The target is a protozoan/cyanobacterial globin family protein from Pseudomonadota.

Target sequence: MRALIACLSLVVATAMAPQPAAALSDDALYRALGEKAGIERVIETLLHRSLADPRIADTFEGANFERLEEKLVLQICELAGGPCVYDGLSMADSHMGQELTTAHFNALVENLRAAMAAEGVGFRAQNRLLALLAPMHRDVVTKP

Starting minibinder: QELDPWDRMGEFIRRFDENISDWEVSYEFEDDDDGNPILYVKAKKGDETRAFIVTADDLDEFDDDFDLDAEEVRALLQ

All structures and binding outcomes here are computed predictions, not experimental measurements.

## Candidate 1

What does Glu24Gln/Ala70Asn do to the starting design, our first template? It is predicted to be neutral. Binder residue 24, in strand 1, rests against target Phe123 with or without its charge, while residue 70, in helix 3, has no lasting contact. The pose shifts, but the template stays.

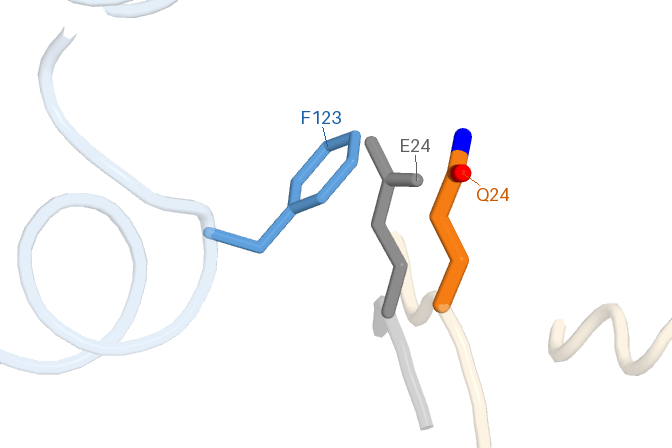
Glu24Gln beside target Phe123, with the old side chain gray, the new one orange and target residues blue. Dashes in these pictures mark polar contacts in a single prediction; the discussion ignores those that don't recur across predictions.

## Candidate 2

How does Ser21Pro/Asp31Leu compare? It is level with the template by the score. The loop proline grazes target Arg124. In strand 1, Leu31 still lies against target Thr102 but cannot make the aspartate's hydrogen bond. The pose moves, and neither replacement is kept.

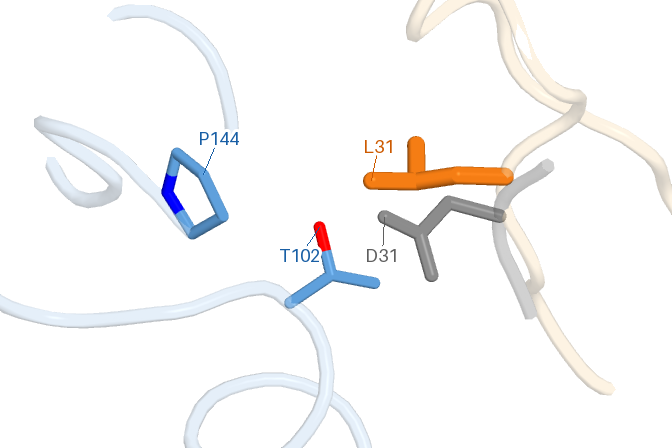
Asp31Leu with target Thr102 and Pro144.

## Candidate 3

Does Arg14His/Ala70Gly matter? Predicted affinity is about the same. Arginine and histidine in helix 1 both only brush target Ala131, and residue 70 remains uninvolved, so little seems to be at stake despite a shift in pose.

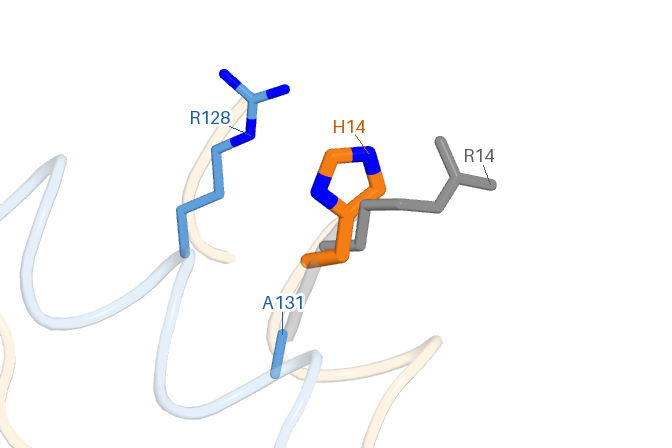
Arg14His with target Arg128 and Ala131.

## Candidate 4

What follows from Asp7Glu/Ile13Tyr? It is predicted to impair binding severely. In the template's helix 1, Asp7 forms a salt bridge with target Arg138, and Ile13 sits against target Ala131. The candidate cannot be placed reliably. A longer acid might misalign the bridge, or tyrosine might crowd the helix, but the effects cannot be separated.

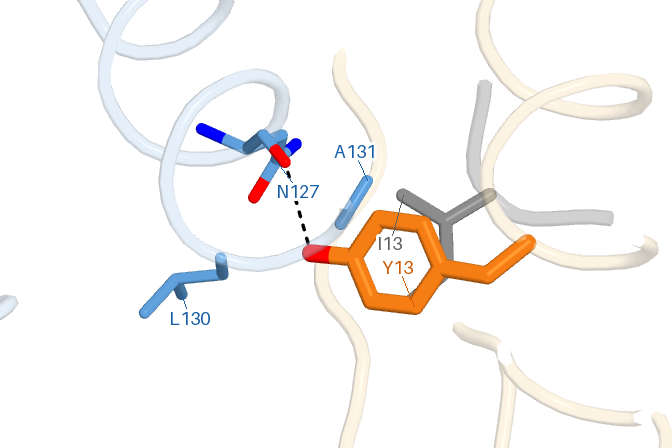
Ile13Tyr with target Asn127, Leu130 and Ala131.

## Candidate 5

What about Ile20Val alone? Predicted affinity hardly changes. Loop residue Ile20 skims target Arg124, and in the shifted pose Val20 makes a backbone hydrogen bond to it. That bond brings no evident gain, and the template stands.

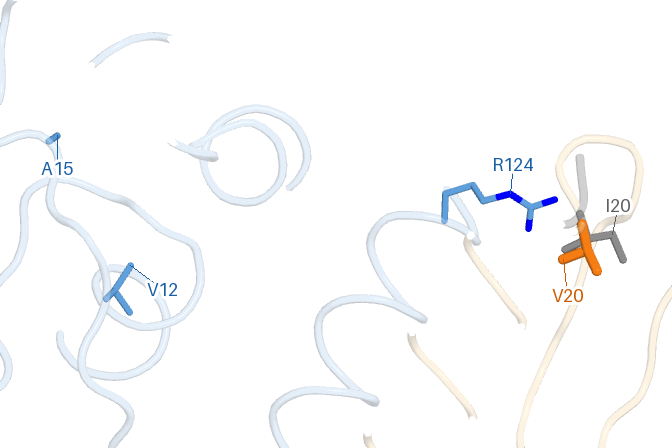
Ile20Val with target Val12, Ala15 and Arg124.

## Candidate 6

How does Ile13Leu/Phe29Leu fare? It is far inferior by the score, with no dependable pose. The template's Phe29, in strand 1, lies against target Phe105, Val109 and Ala134, and its backbone hydrogen-bonds to target Asn106. Leucine may underfill this hydrophobic patch, though altered branching at residue 13, against target Ala131, could also be responsible.

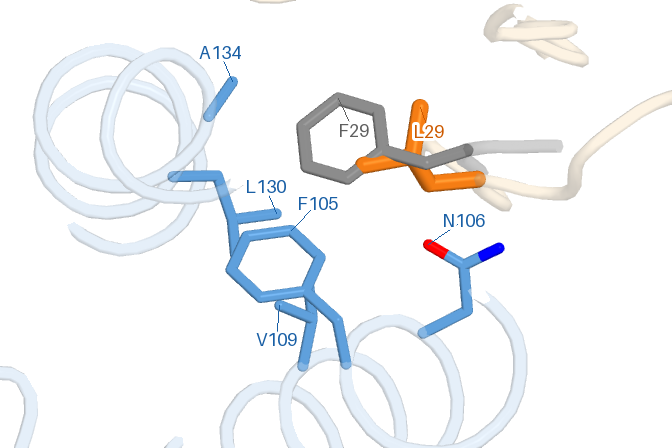
Phe29Leu with target Phe105, Asn106, Val109, Leu130 and Ala134.

## Candidate 7

What is the effect of Glu48Lys/Phe62Leu? The pair is predicted to be neutral. Neither residue 48 in strand 3 nor residue 62 in a loop engages the target steadily, before or after. The pose shifts, and the template is retained.

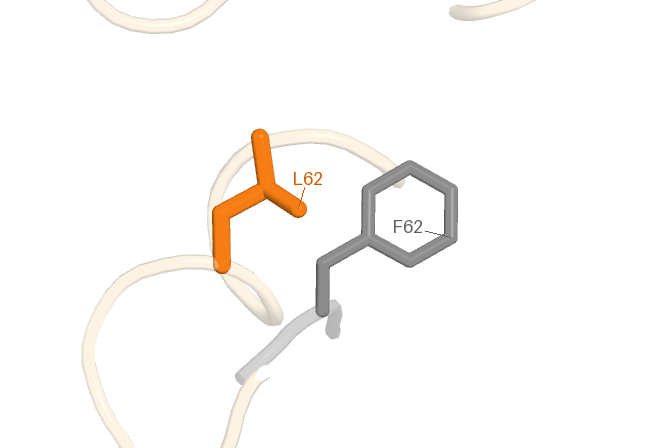
Phe62Leu, with the old binder laid onto the new pose and no target residue close enough to draw.

## Candidate 8

Where does Gly10Leu/Arg74Lys leave the design? Predicted affinity is much lower, and the binding position becomes uncertain. The template's Gly10, in helix 1, lightly touches target Ala131 and Ala134, whereas Arg74 in helix 3 has no steady contact. Added bulk at residue 10 is the likelier cause, though this pair cannot prove it.

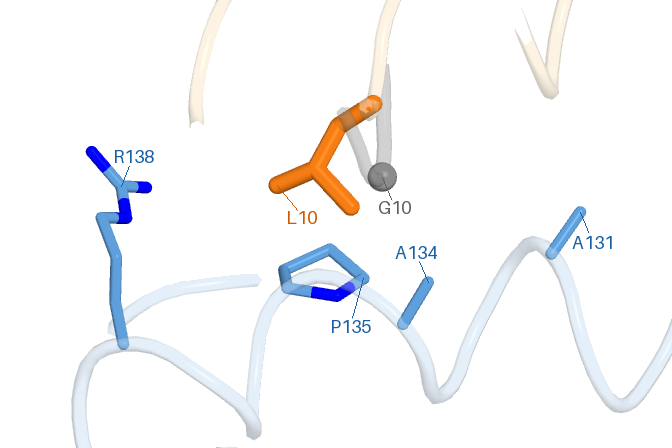
Gly10Leu with target Ala131, Ala134, Pro135 and Arg138.

## Candidate 9

What happens with Asp17Arg/Gln78Lys? It is predicted to be strongly deleterious, and no trustworthy pose emerges. The template's Asp17, in helix 1, hydrogen-bonds to target Asn127 and, through the backbone, to target Arg124. An arginine here might disrupt those bonds and repel nearby target arginines. Terminal Gln78 has no lasting contact, making it the weaker suspect.

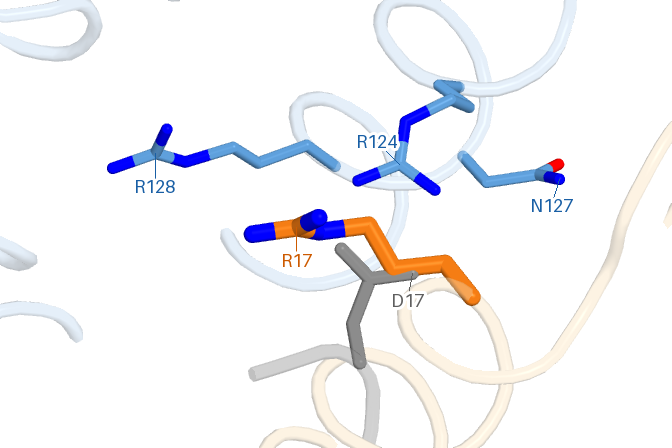
Asp17Arg with target Arg124, Asn127 and Arg128.

## Candidate 10

Does Ala75Arg change anything? The candidate ties with the template by the score. The pose shifts, but neither side chain at this helix 3 position holds a contact with the target.

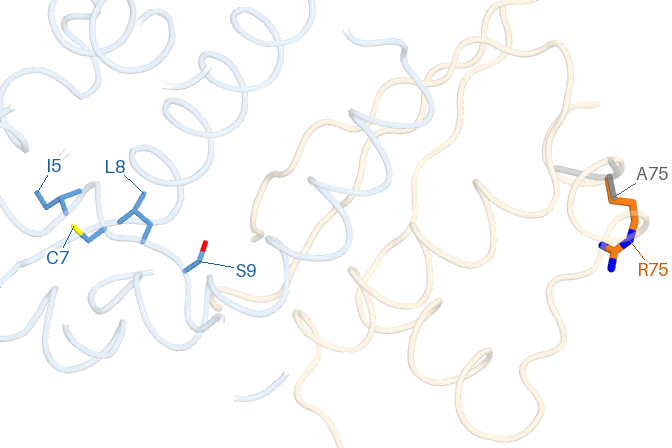
Ala75Arg with target Ile5, Cys7, Leu8 and Ser9.

## Candidate 11

And Glu61Gln/Ala75Thr? Predicted binding is essentially unchanged. These positions, in helices 2 and 3, form no persistent target contacts in either the old pose or the shifted one. The starting design remains the template.

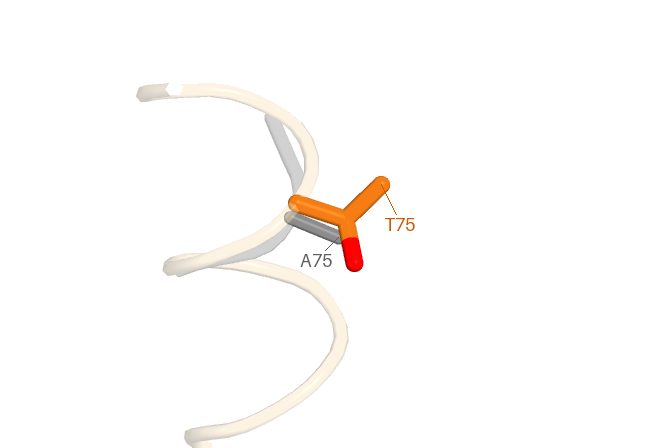
Ala75Thr, with the old binder laid onto the new pose and no target residue within drawing range.

## Candidate 12

What does Trp6Tyr do? It is predicted to improve binding greatly, and becomes the template. Tryptophan in helix 1 leans on target His137. Tyrosine keeps that contact, adds target Thr102 and Phe105, and hydrogen-bonds to target Asn106. Its smaller ring and hydroxyl probably suit this partly polar site better. As the pose adjusts, binder Asp4 gains a hydrogen bond to His137, and binder Asp31 loses its close fit against Thr102.

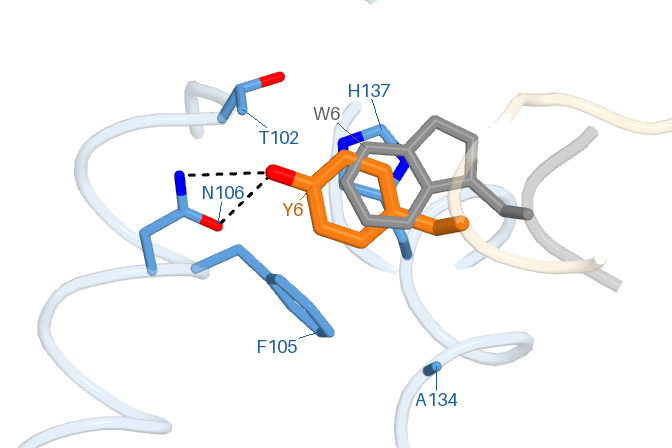
Trp6Tyr with target Thr102, Phe105, Asn106, Ala134 and His137.

## Candidate 13

How does Glu24Asp/Ser26Val compare with this template? It is superior by the score, and both strand 1 replacements are carried forward. Residue 24 stays against target Phe123. Where Ser26 only grazes target Arg113, Phe123 and Asn127, valine settles against Arg113 and Phe123. Its nonpolar, strand-favoring side chain plausibly explains the gain, although Asp24 may contribute.

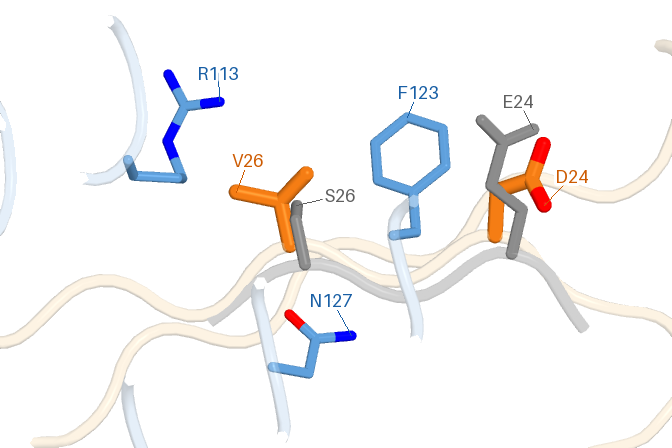
Ser26Val and Glu24Asp with target Arg113, Phe123 and Asn127.

## Candidate 14

What comes of Ile20Val/Phe29Tyr? Predicted affinity falls sharply, so the template stays. Residue 20 loses the backbone hydrogen bond it now makes to target Arg124. Tyr29 retains target Phe105 and Ala134, reaches His137, and hydrogen-bonds to Asn106 and the Leu130 backbone, but loses Val109. Binder Asp4 trades its His137 contacts and its bond to the Arg138 backbone for an Arg138 salt bridge. Since Ile20Val was neutral on the earlier template, the hydroxyl may be displacing the ring from its hydrophobic seat.

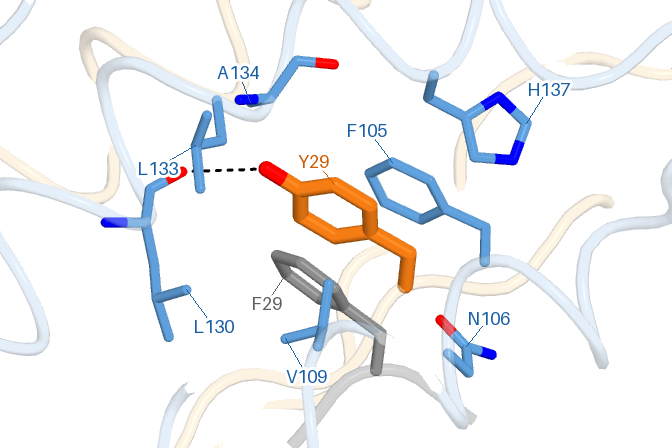
Phe29Tyr with target Phe105, Asn106, Val109, Leu130, Leu133, Ala134 and His137.

## Candidate 15

What is the result of Asp4Thr/Asp31Leu? The pair is predicted to be beneficial and joins the template. Thr4, in a loop, gives up the aspartate's hydrogen bonds to target His137 and the Arg138 backbone, merely brushing Arg138. Leu31 nestles against target Thr102 and Ala103, where aspartate only skimmed Thr102 and Asn106. Better nonpolar contact may help, but Asp31Leu brought no gain in candidate 2, so the benefit may depend on Thr4 or the intervening replacements.

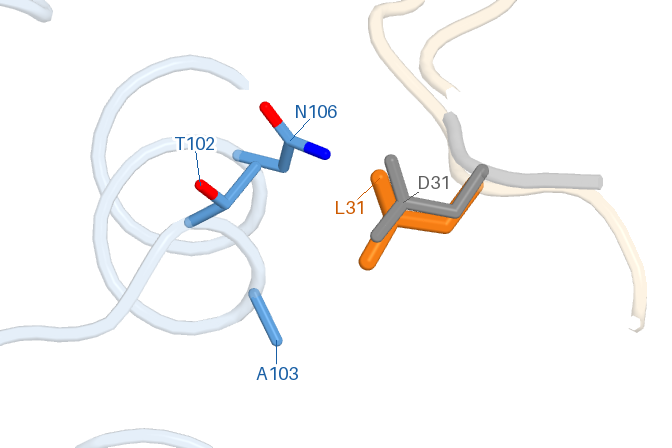
Asp31Leu with target Thr102, Ala103 and Asn106.

## Candidate 16

What does Ser21Pro do on its own? It is predicted to be neutral and is not adopted. The loop serine has no steady contact, and proline's glancing touch on target Arg124 apparently adds little.

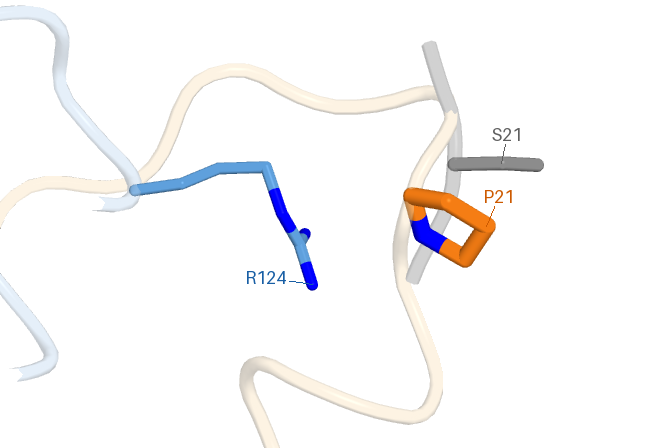
Ser21Pro beside target Arg124.

## Candidate 17

How does Arg14Val/Val25Asn perform? It is far inferior by the score. Val14 replaces a like-charge approach to target Arg128 with close contact, and Asn25, in strand 1, keeps the backbone hydrogen bond to target Asn127. Binder Glu30 also ceases to crowd target Glu110. These contacts do not explain the loss. Valine is a poor helix former and asparagine a poor strand former, so the binder's own fold may suffer.

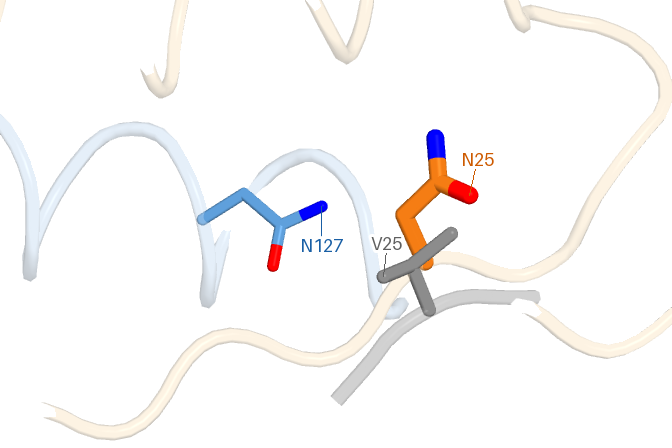
Val25Asn beside target Asn127.

## Candidate 18

Does Tyr40Arg make a difference? Predicted affinity stays about level, and the template is unchanged. This strand 2 position has no lasting target contact with either side chain. Binder Glu30 no longer sits near the like charge of target Glu110, without apparent benefit.

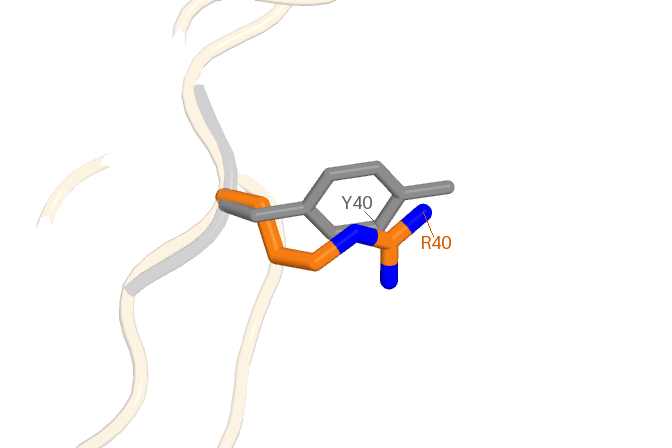
Tyr40Arg, with no target residue near enough to show.

## Candidate 19

What does Gly10Leu do alone? It is predicted to impair binding drastically, leaving no reliable pose. This replacement is thus sufficient for a loss like that of candidate 8. Glycine probably lets helix 1 approach target Ala131 and Ala134 more closely than leucine allows.

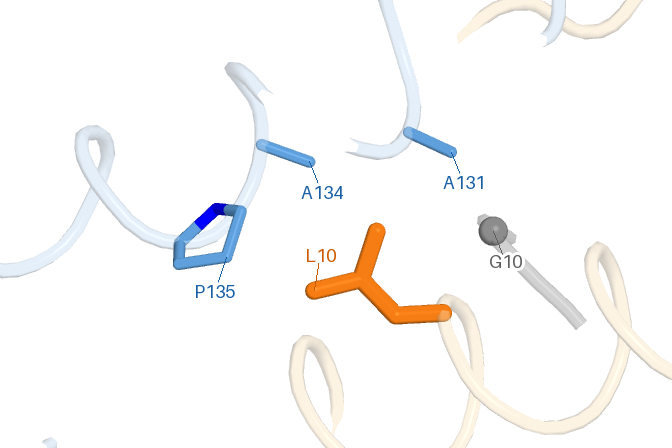
Gly10Leu with target Ala131, Ala134 and Pro135.

## The resulting design

The best design is candidate 15, carrying Asp4Thr/Trp6Tyr/Glu24Asp/Ser26Val/Asp31Leu. Its predicted affinity is much higher than the starting design's, and its interface is modelled with confidence.

Final sequence: QELTPYDRMGEFIRRFDENISDWDVVYEFELDDDGNPILYVKAKKGDETRAFIVTADDLDEFDDDFDLDAEEVRALLQ

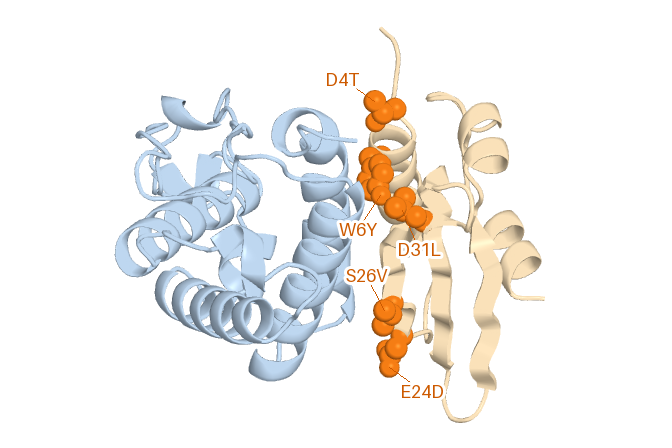
The final complex, with the target pale blue, the binder pale orange and side chains that differ from the start as orange spheres.

## What the target wants

The predictions favor a binder that presents helix 1 and strand 1 to the target's helices. In helix 1, they favor Tyr6 for aromatic contact and a hydrogen bond to target Asn106, and glycine at position 10. These two preferences rest on single replacements. Paired replacements also support keeping Asp7 opposite target Arg138, Ile13 against target Ala131, and Asp17 bonded to target Arg124 and Asn127.

In strand 1, the favored design places Phe29 on the hydrophobic patch of target Phe105, Val109 and Ala134. Nonpolar Val26 meets target Arg113 and Phe123, and Leu31 meets target Thr102 and Ala103, though neither earns sole credit for a gain. The binder's Asp24 also touches Phe123, its Val25 and Tyr27 engage target Asn127, and its Glu28 forms a salt bridge with Arg113.

The predictions argue most clearly against bulk at binder position 10. More tentatively, they disfavor a positive charge at 17, leucine or tyrosine at 13 or 29, and valine at 14 combined with asparagine at 25. Candidates that alter only positions away from the interface leave predicted binding much as it was.